# Side-chain changes in a minibinder against a CASTOR ACT domain-containing protein

The target is a CASTOR ACT domain-containing protein from Agaricomycetes, possibly a single domain of a longer chain.

Target sequence: MSVTREHPCLRLSVLPGVFYVRKVQEVPADVLRRIAEEPQSLLSITRTLEEISIVGQCTVEEESEGEWKCIKIAGPMPFELTGILGGLLEPLKQANIGIFAISTWNTDYCLVPKGRIEDAVVTLTQDGWFF

Starting minibinder, 71 residues: RRLYAVRFDTEDGSFTVTVARARSGSPRAFVLIIDDDDGDYDVAYAKDEDEIRELLPKQAAAILELLRENQ

Predicted complex (target, then binder):
């Protein structure tokens, strides 16, 4: 079976709200509380030997300070599908739109600068993606 | 390529429609992005100008004027 850009699992959506990406020295207590509590549209904590990186949705009061909008691929995607994230990111790269990408078990999330989200939506539509 | 945005202020709030030409000759010839102050962010498509009028009957005149001025 060929998977086309029309397949429901490849449907794109722009998540509500504005997102931050932060590097921290320790995970803040409120972030630990939030990740333990449902619901969150996206909250990611990545720890490596070199850093702790956190992606999360701004509160309404924080939105003026947030820098990112998030495009989500609907998923779930079988792991056998290859090149899906690359196919999303390539047209954005060619349009010179900066990205921050996060993959999960089910799908991929692509953060773009909030001032570029409209351009990103049009760019992806021109490349054959559906929102 | 070119994005055209129009802000509409109504008694129920404000929203912005961004319109662009996208995939000529298809049901997605036009992309319309509707961004309201409540954080909702919607994408709609139209095959032609008549569909734009059907989707956004109160806003279409302003949108179509911008599209025609910038052909």
């Amino acid at each position: 079976m060929s998977v086309t850009r029309e397949h429901p699992c490849l449907r794109l959506s722009v998540l509500p709200g504005v997102f931050y990406v932060r590097k921290v020295q320790e995970v803040p207590a409120d972030v630990l509380r939030r990740i333990a509590e449902e619901p969150q549209s996206l909250l990611s904590i990545t720890r490596t030997l070199e850093e702790i990186s956190i992606v999360g949705q701004c509160t309404v009061e924080e939105e003026s300070e947030g820098e990112w909008k998030c495009i989500k691929i609907a998923g779930p995607m079988p792991f056998e599908l290859t090149g899906i994230l690359g196919g999303l990111l390539e047209p954005l790269k060619q349009a010179n739109i900066g990205i921050f990408a996060i993959s999960t078990w089910n799908t991929d999330y692509c953060l773009v600068p909030k001032g570029r989200i409209e351009d990103a939506v049009v760019t992806l539509t021109q490349d054959g993606w559906f929102f | 390529r070119r994005l055209y945005a129009v802000r509409f202020d109504t008694e129920d709030g404000s929203f912005t429609v961004t319109v662009a030409r996208a995939r000529s000759g298809s049901p997605r010839a036009f992309v319309l992005i509707i961004d309201d102050d409540d954080g909702d962010y919607d994408v709609a498509y139209a095959k032609d100008e008549d569909e734009i009028r059907e989707l956004l009957p109160k806003q279409a005149a302003a949108i179509l004027e911008l599209l025609r001025e910038n052909q």

The site centres on the target helix from Ile117 to Asp127 and the tail that follows, ending in Trp129, Phe130 and Phe131. The helix presents acidic Glu118 and Asp119, hydrophobic Val121 and Val122, and polar Thr123, Thr125 and Gln126. The binder meets it with three strands and nearby loops.

All structures and outcomes here come from computation, with none measured by experiment. Each step makes one or more swaps in the incumbent, the best binder design so far.

1. The swap p.Arg1Leu ranks worse. At the binder's N terminus, Arg1 only grazes target Val122 and Gln126, yet with leucine the complex cannot be modelled reliably. A purely hydrophobic side chain may suit this largely polar corner poorly.

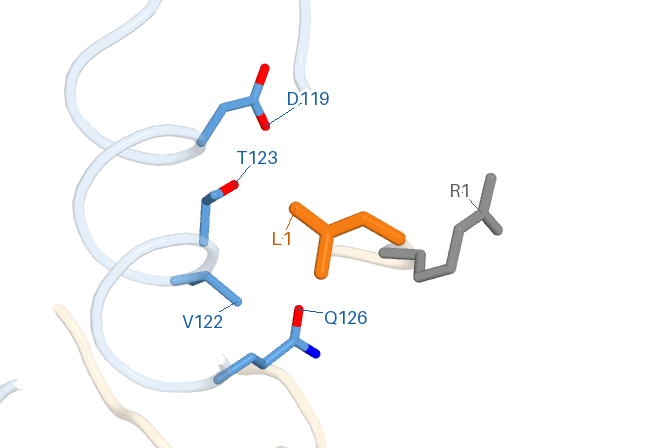
The p.Arg1Leu swap near target Asp119, Val122, Thr123 and Gln126, with the old side chain gray, the new one orange and target residues blue. Dashes in these pictures mark polar contacts in a single prediction; the text goes by what most predictions agree on, which may be fewer bonds.

2. In strand 4, p.Tyr41Phe is predicted to be harmless but brings no gain, so tyrosine stays. Both rings lie against target Val14 and Ile117; phenylalanine also reaches Val121, while binder Tyr45 picks up target Thr125. The hydroxyl seems dispensable in this background.

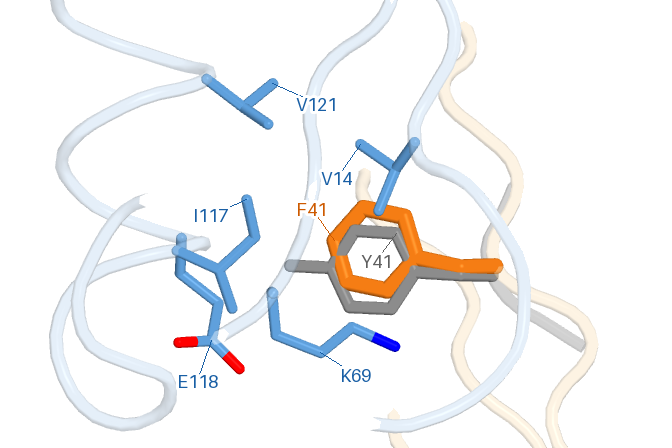
The p.Tyr41Phe swap beside target Val14, Ile117 and Val121.

3. The loop swap p.Arg28Tyr is computed to be unfavorable. Arg28 rests on target Thr125 and Phe130 and hydrogen bonds to the Trp129 backbone. The variant has no trustworthy placement, plausibly because tyrosine cannot reproduce that arrangement.

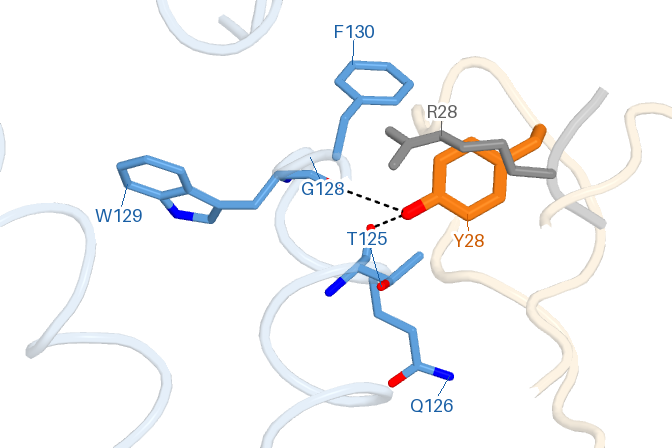
The p.Arg28Tyr swap with target Thr125, Trp129 and Phe130.

4. With p.Arg21Met, in strand 2, the ranking is essentially unchanged and the incumbent stands. Arg21 bonds to target Gln126 through its own backbone. Met21 hardly meets that residue, but the backbone of binder Ala22 takes up the bond, suggesting that the side chain matters little.

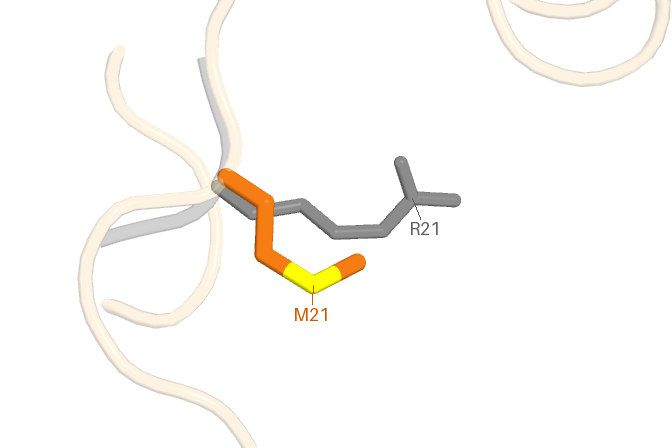
The p.Arg21Met swap, with no target residue close enough to be drawn.

5. The swap p.Arg28Val is predicted to impair binding, and no dependable complex emerges. Valine is short and has no side-chain donor, so it probably forfeits both arginine's reach to target Phe130 and its bond to the Trp129 backbone.

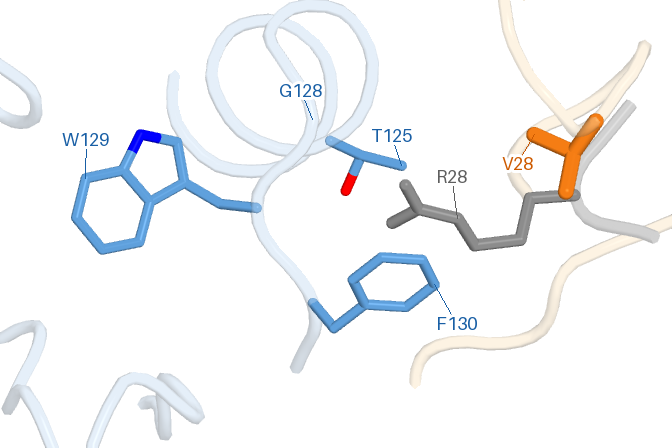
The p.Arg28Val swap near target Thr125, Trp129 and Phe130.

6. In strand 4, p.Tyr45Met ranks worse. Tyr45 hydrogen bonds to the backbone of target Phe131, and methionine has no hydroxyl to do the same. That loss is a likely cause, although the variant's position is too uncertain to inspect.

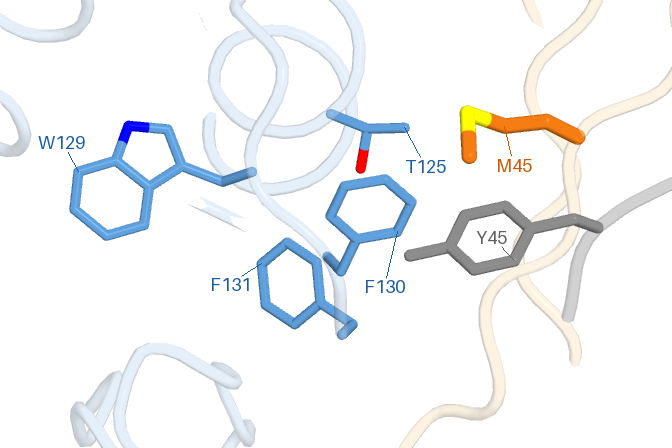
The p.Tyr45Met swap beside target Thr125, Phe130 and Phe131.

7. The swap p.Arg1Gln is predicted to improve binding and gives a new incumbent. Where arginine merely brushed the target helix, glutamine sits on Val122 and hydrogen bonds to Thr123, Gln126 and the Asp119 backbone. An amide both donates and accepts, which appears to suit this polar cluster. Binder Tyr45 also gains contact with target Thr125.

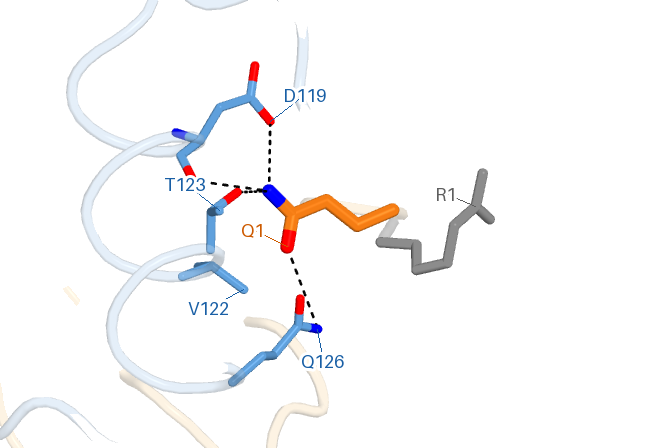
The p.Arg1Gln swap among target Asp119, Val122, Thr123 and Gln126.

8. At the same position, p.Gln1Gly ranks far worse, with no credible binding mode. Glycine removes the side chain that engaged target Asp119, Val122, Thr123 and Gln126, and it may also loosen the binder's terminus.

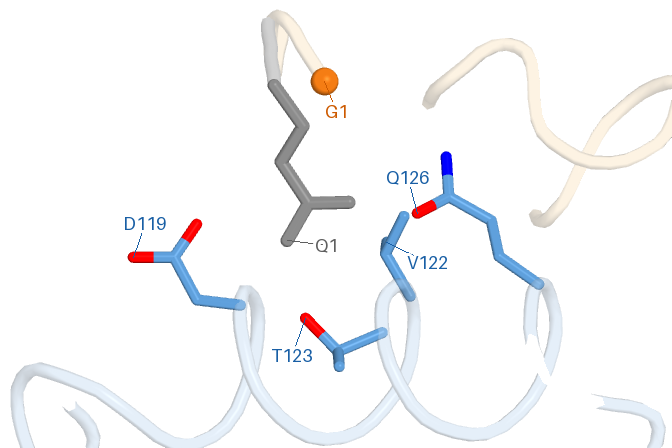
The p.Gln1Gly swap facing target Asp119, Val122, Thr123 and Gln126.

9. The swap p.Tyr41Gln is computed to be strongly unfavorable. In the incumbent, Tyr41 covers target Val14 and Ile117 and hydrogen bonds to Glu118; the variant cannot be placed with confidence. Since phenylalanine is tolerated in step 2, the missing ring probably matters more than the missing hydroxyl.

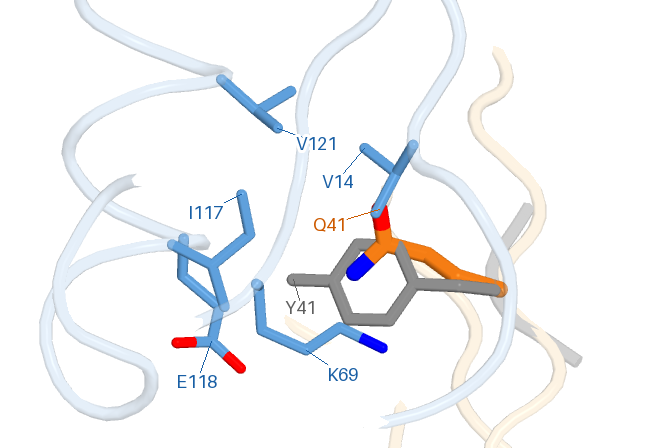
The p.Tyr41Gln variant laid onto the earlier design's pose, near target Val14, Ile117 and Glu118.

10. The loop swap p.Ala22Leu ranks better and is carried forward. Alanine scarcely reaches target Thr125 and Gln126, whereas leucine presses against Gln126. The backbone of binder Arg23 gains a bond to that glutamine, and binder Arg28 gains one to the target Thr125 backbone. Binder Gln1 loses its hydrogen bonds, so a better-seated loop apparently outweighs them.

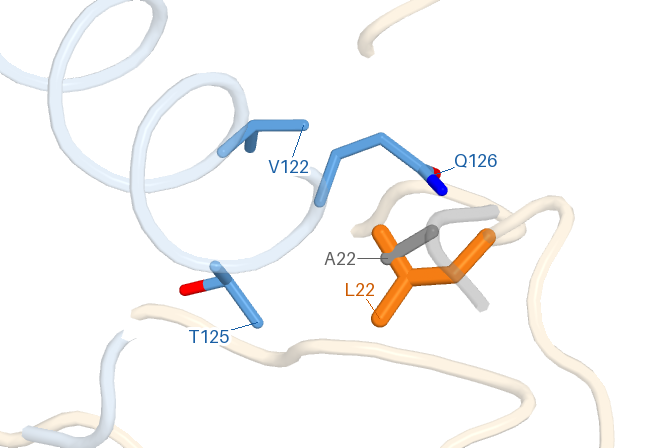
The p.Ala22Leu swap beside target Val122, Thr125 and Gln126.

11. The swap p.Arg23Gln is computed to be roughly neutral and is not kept. Arginine's packing against target Gln126 disappears, as does binder Val31's against target Thr125, but the bond from the binder backbone to Gln126 survives. That bond may be this loop position's main contribution.

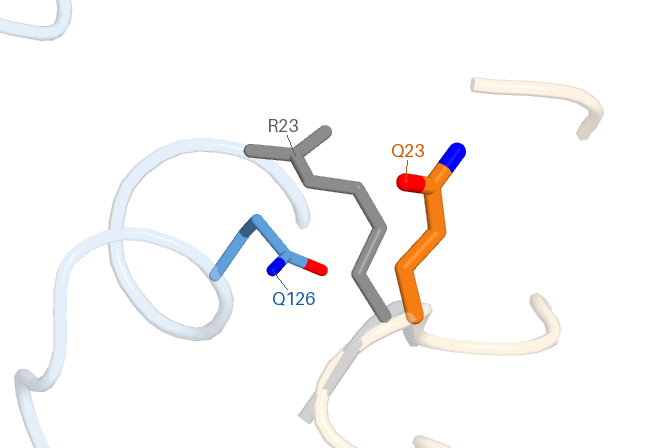
The p.Arg23Gln swap next to target Gln126.

12. The combination p.Gln1Asn + p.Ser24Pro + p.Ser26Leu + p.Asp48Asn, all in loops, is predicted to be helpful and becomes the incumbent. Gln1 retained only its contact with target Val122; the shorter Asn1 keeps this and hydrogen bonds to Asp119, Thr123 and Gln126. Leu26 reaches target Gln126, where serine made no lasting contact. Neither Pro24 nor Asn48 holds the target, though proline might stiffen its loop. Elsewhere, binder Leu22 gains target Thr125, while binder Arg28 loses its bonds to the target backbone. No single swap can take the credit.

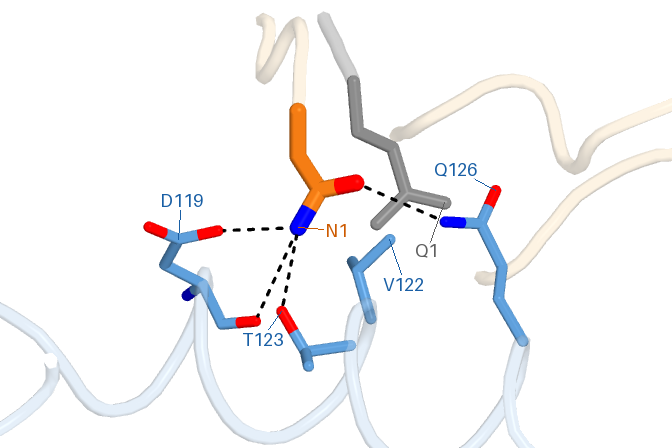
The p.Gln1Asn swap among target Asp119, Val122, Thr123 and Gln126.

13. Together, p.Asn1Tyr + p.Gly39Ile + p.Tyr41Gln + p.Tyr45Leu rank worse. Tyr1 preserves most of asparagine's contacts, and Ile39 finds new ones with target Val18, Glu63 and Lys69. However, Gln41 only skims the target patch of Val14, Lys69 and Ile117, and Leu45 gives up the bond to target Phe131. Binder Leu3 and Leu22 also lose packing. Removal of the two strand 4 tyrosines is a plausible cause, in line with steps 6 and 9, but is not isolated here.

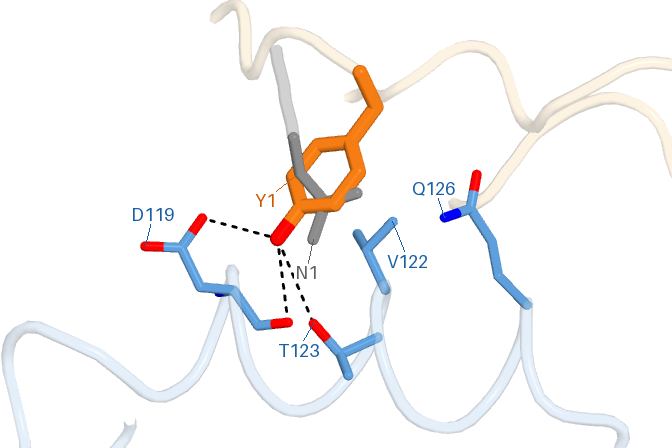
The p.Asn1Tyr swap near target Asp119, Val122, Thr123 and Gln126.

14. Made on the present incumbent, p.Arg28Tyr is computed to be favorable and is retained. By now Arg28 has no stable contact, and tyrosine lays its ring against target Phe130. Binder Pro27 joins it there, and the backbones of binder Arg21 and Gly39 bond to target Gln126 and Lys69 respectively, although Asn1 lets go of Gln126. The contrast with step 3 probably reflects the remodelled loop: there the swap displaces an engaged arginine, and here an idle one.

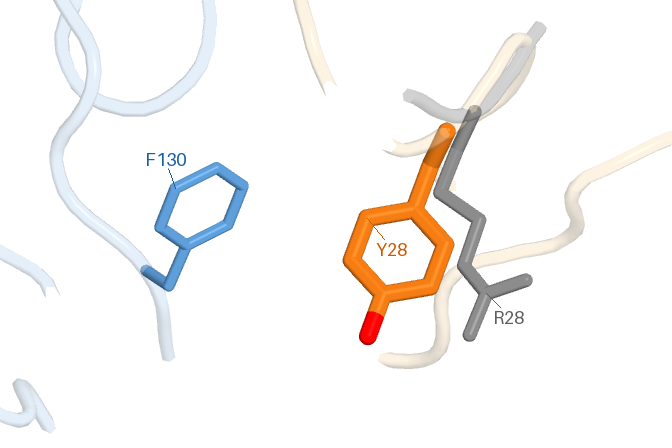
The p.Arg28Tyr swap beside target Phe130.

15. The set p.Asn1Arg + p.Leu22Ala + p.Tyr28Arg + p.Asn48Asp is predicted to be very harmful. These returns to starting residues leave no reliably modelled complex. They remove the amide bonded to target Asp119 and Thr123, the leucine on Thr125 and Gln126, and the ring on Phe130. Their separate costs are unknown, but binder Pro24 and Leu26 seem insufficient without them.

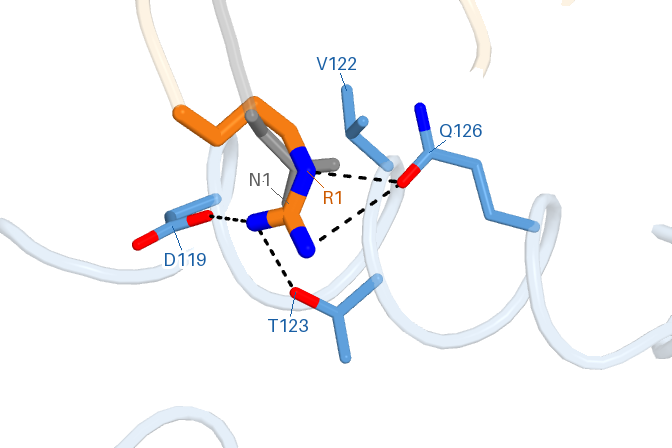
The p.Asn1Arg swap facing target Asp119, Val122, Thr123 and Gln126.

16. The combination p.Leu3Met + p.Arg23Gln + p.Ile33Phe + p.Tyr45Met ranks far worse. Much of the packing persists: Met3 keeps leucine's partners, and Phe33, in strand 3, adds target Val122 to Glu118 and Val121. But Met45 lacks tyrosine's hydrogen bonds to target Thr125 and Phe131, Gln23 drops the bond to the target Gln126 backbone, and binder Asn1 loses those to Asp119 and Thr123. These polar losses may explain the fall, though the swaps cannot be judged separately.

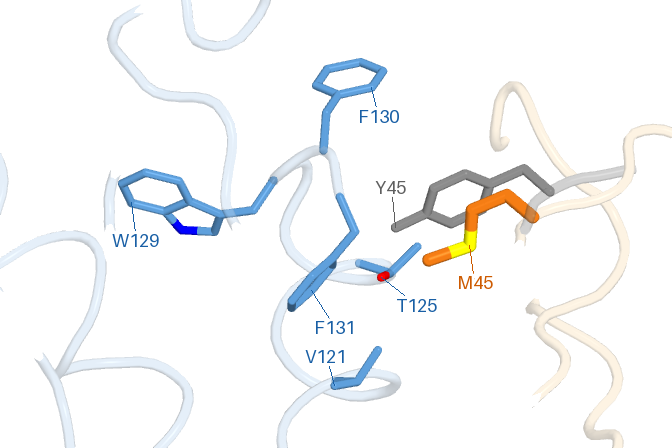
The p.Tyr45Met swap with target Thr125, Phe130 and Phe131.

The best design overall is the incumbent from step 14, which ranks far better than the start and has a confidently predicted interface. It carries p.Arg1Asn + p.Ala22Leu + p.Ser24Pro + p.Ser26Leu + p.Arg28Tyr + p.Asp48Asn.

Final sequence: NRLYAVRFDTEDGSFTVTVARLRPGLPYAFVLIIDDDDGDYDVAYAKNEDEIRELLPKQAAAILELLRENQ

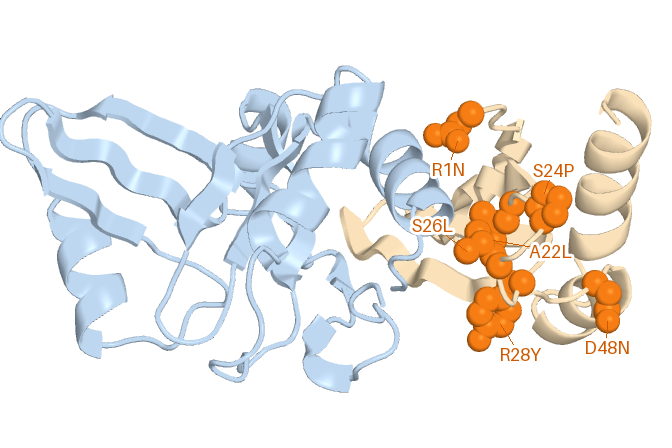
The final complex, with the target pale blue, the binder pale orange and side chains that differ from the start as orange spheres.

For this target, the predictions favor a mostly hydrophobic centre edged with hydrogen bonds. Binder Leu3, Thr18, Ala20, Val31, Ile33 and Val43 cover the target helix around Glu118, Val121 and Val122, although none is tested alone. In strand 4, they favor an aromatic ring at position 41, over target Val14 and Ile117, and tyrosine at 45, bonding to target Thr125 and the Phe131 backbone.

At the edges, the models prefer an amide at binder position 1, facing target Asp119 and Thr123, and leucine at 22 against target Gln126, flanked by backbone bonds from the more tolerant positions 21 and 23. Position 28 depends on its loop: arginine is preferred while it holds the target's tail, and tyrosine against Phe130 once that hold is gone. The changes predicted to weaken binding, and so best avoided, are glycine or leucine at 1, glutamine at 41, methionine at 45, and replacement of an Arg28 that is still engaged.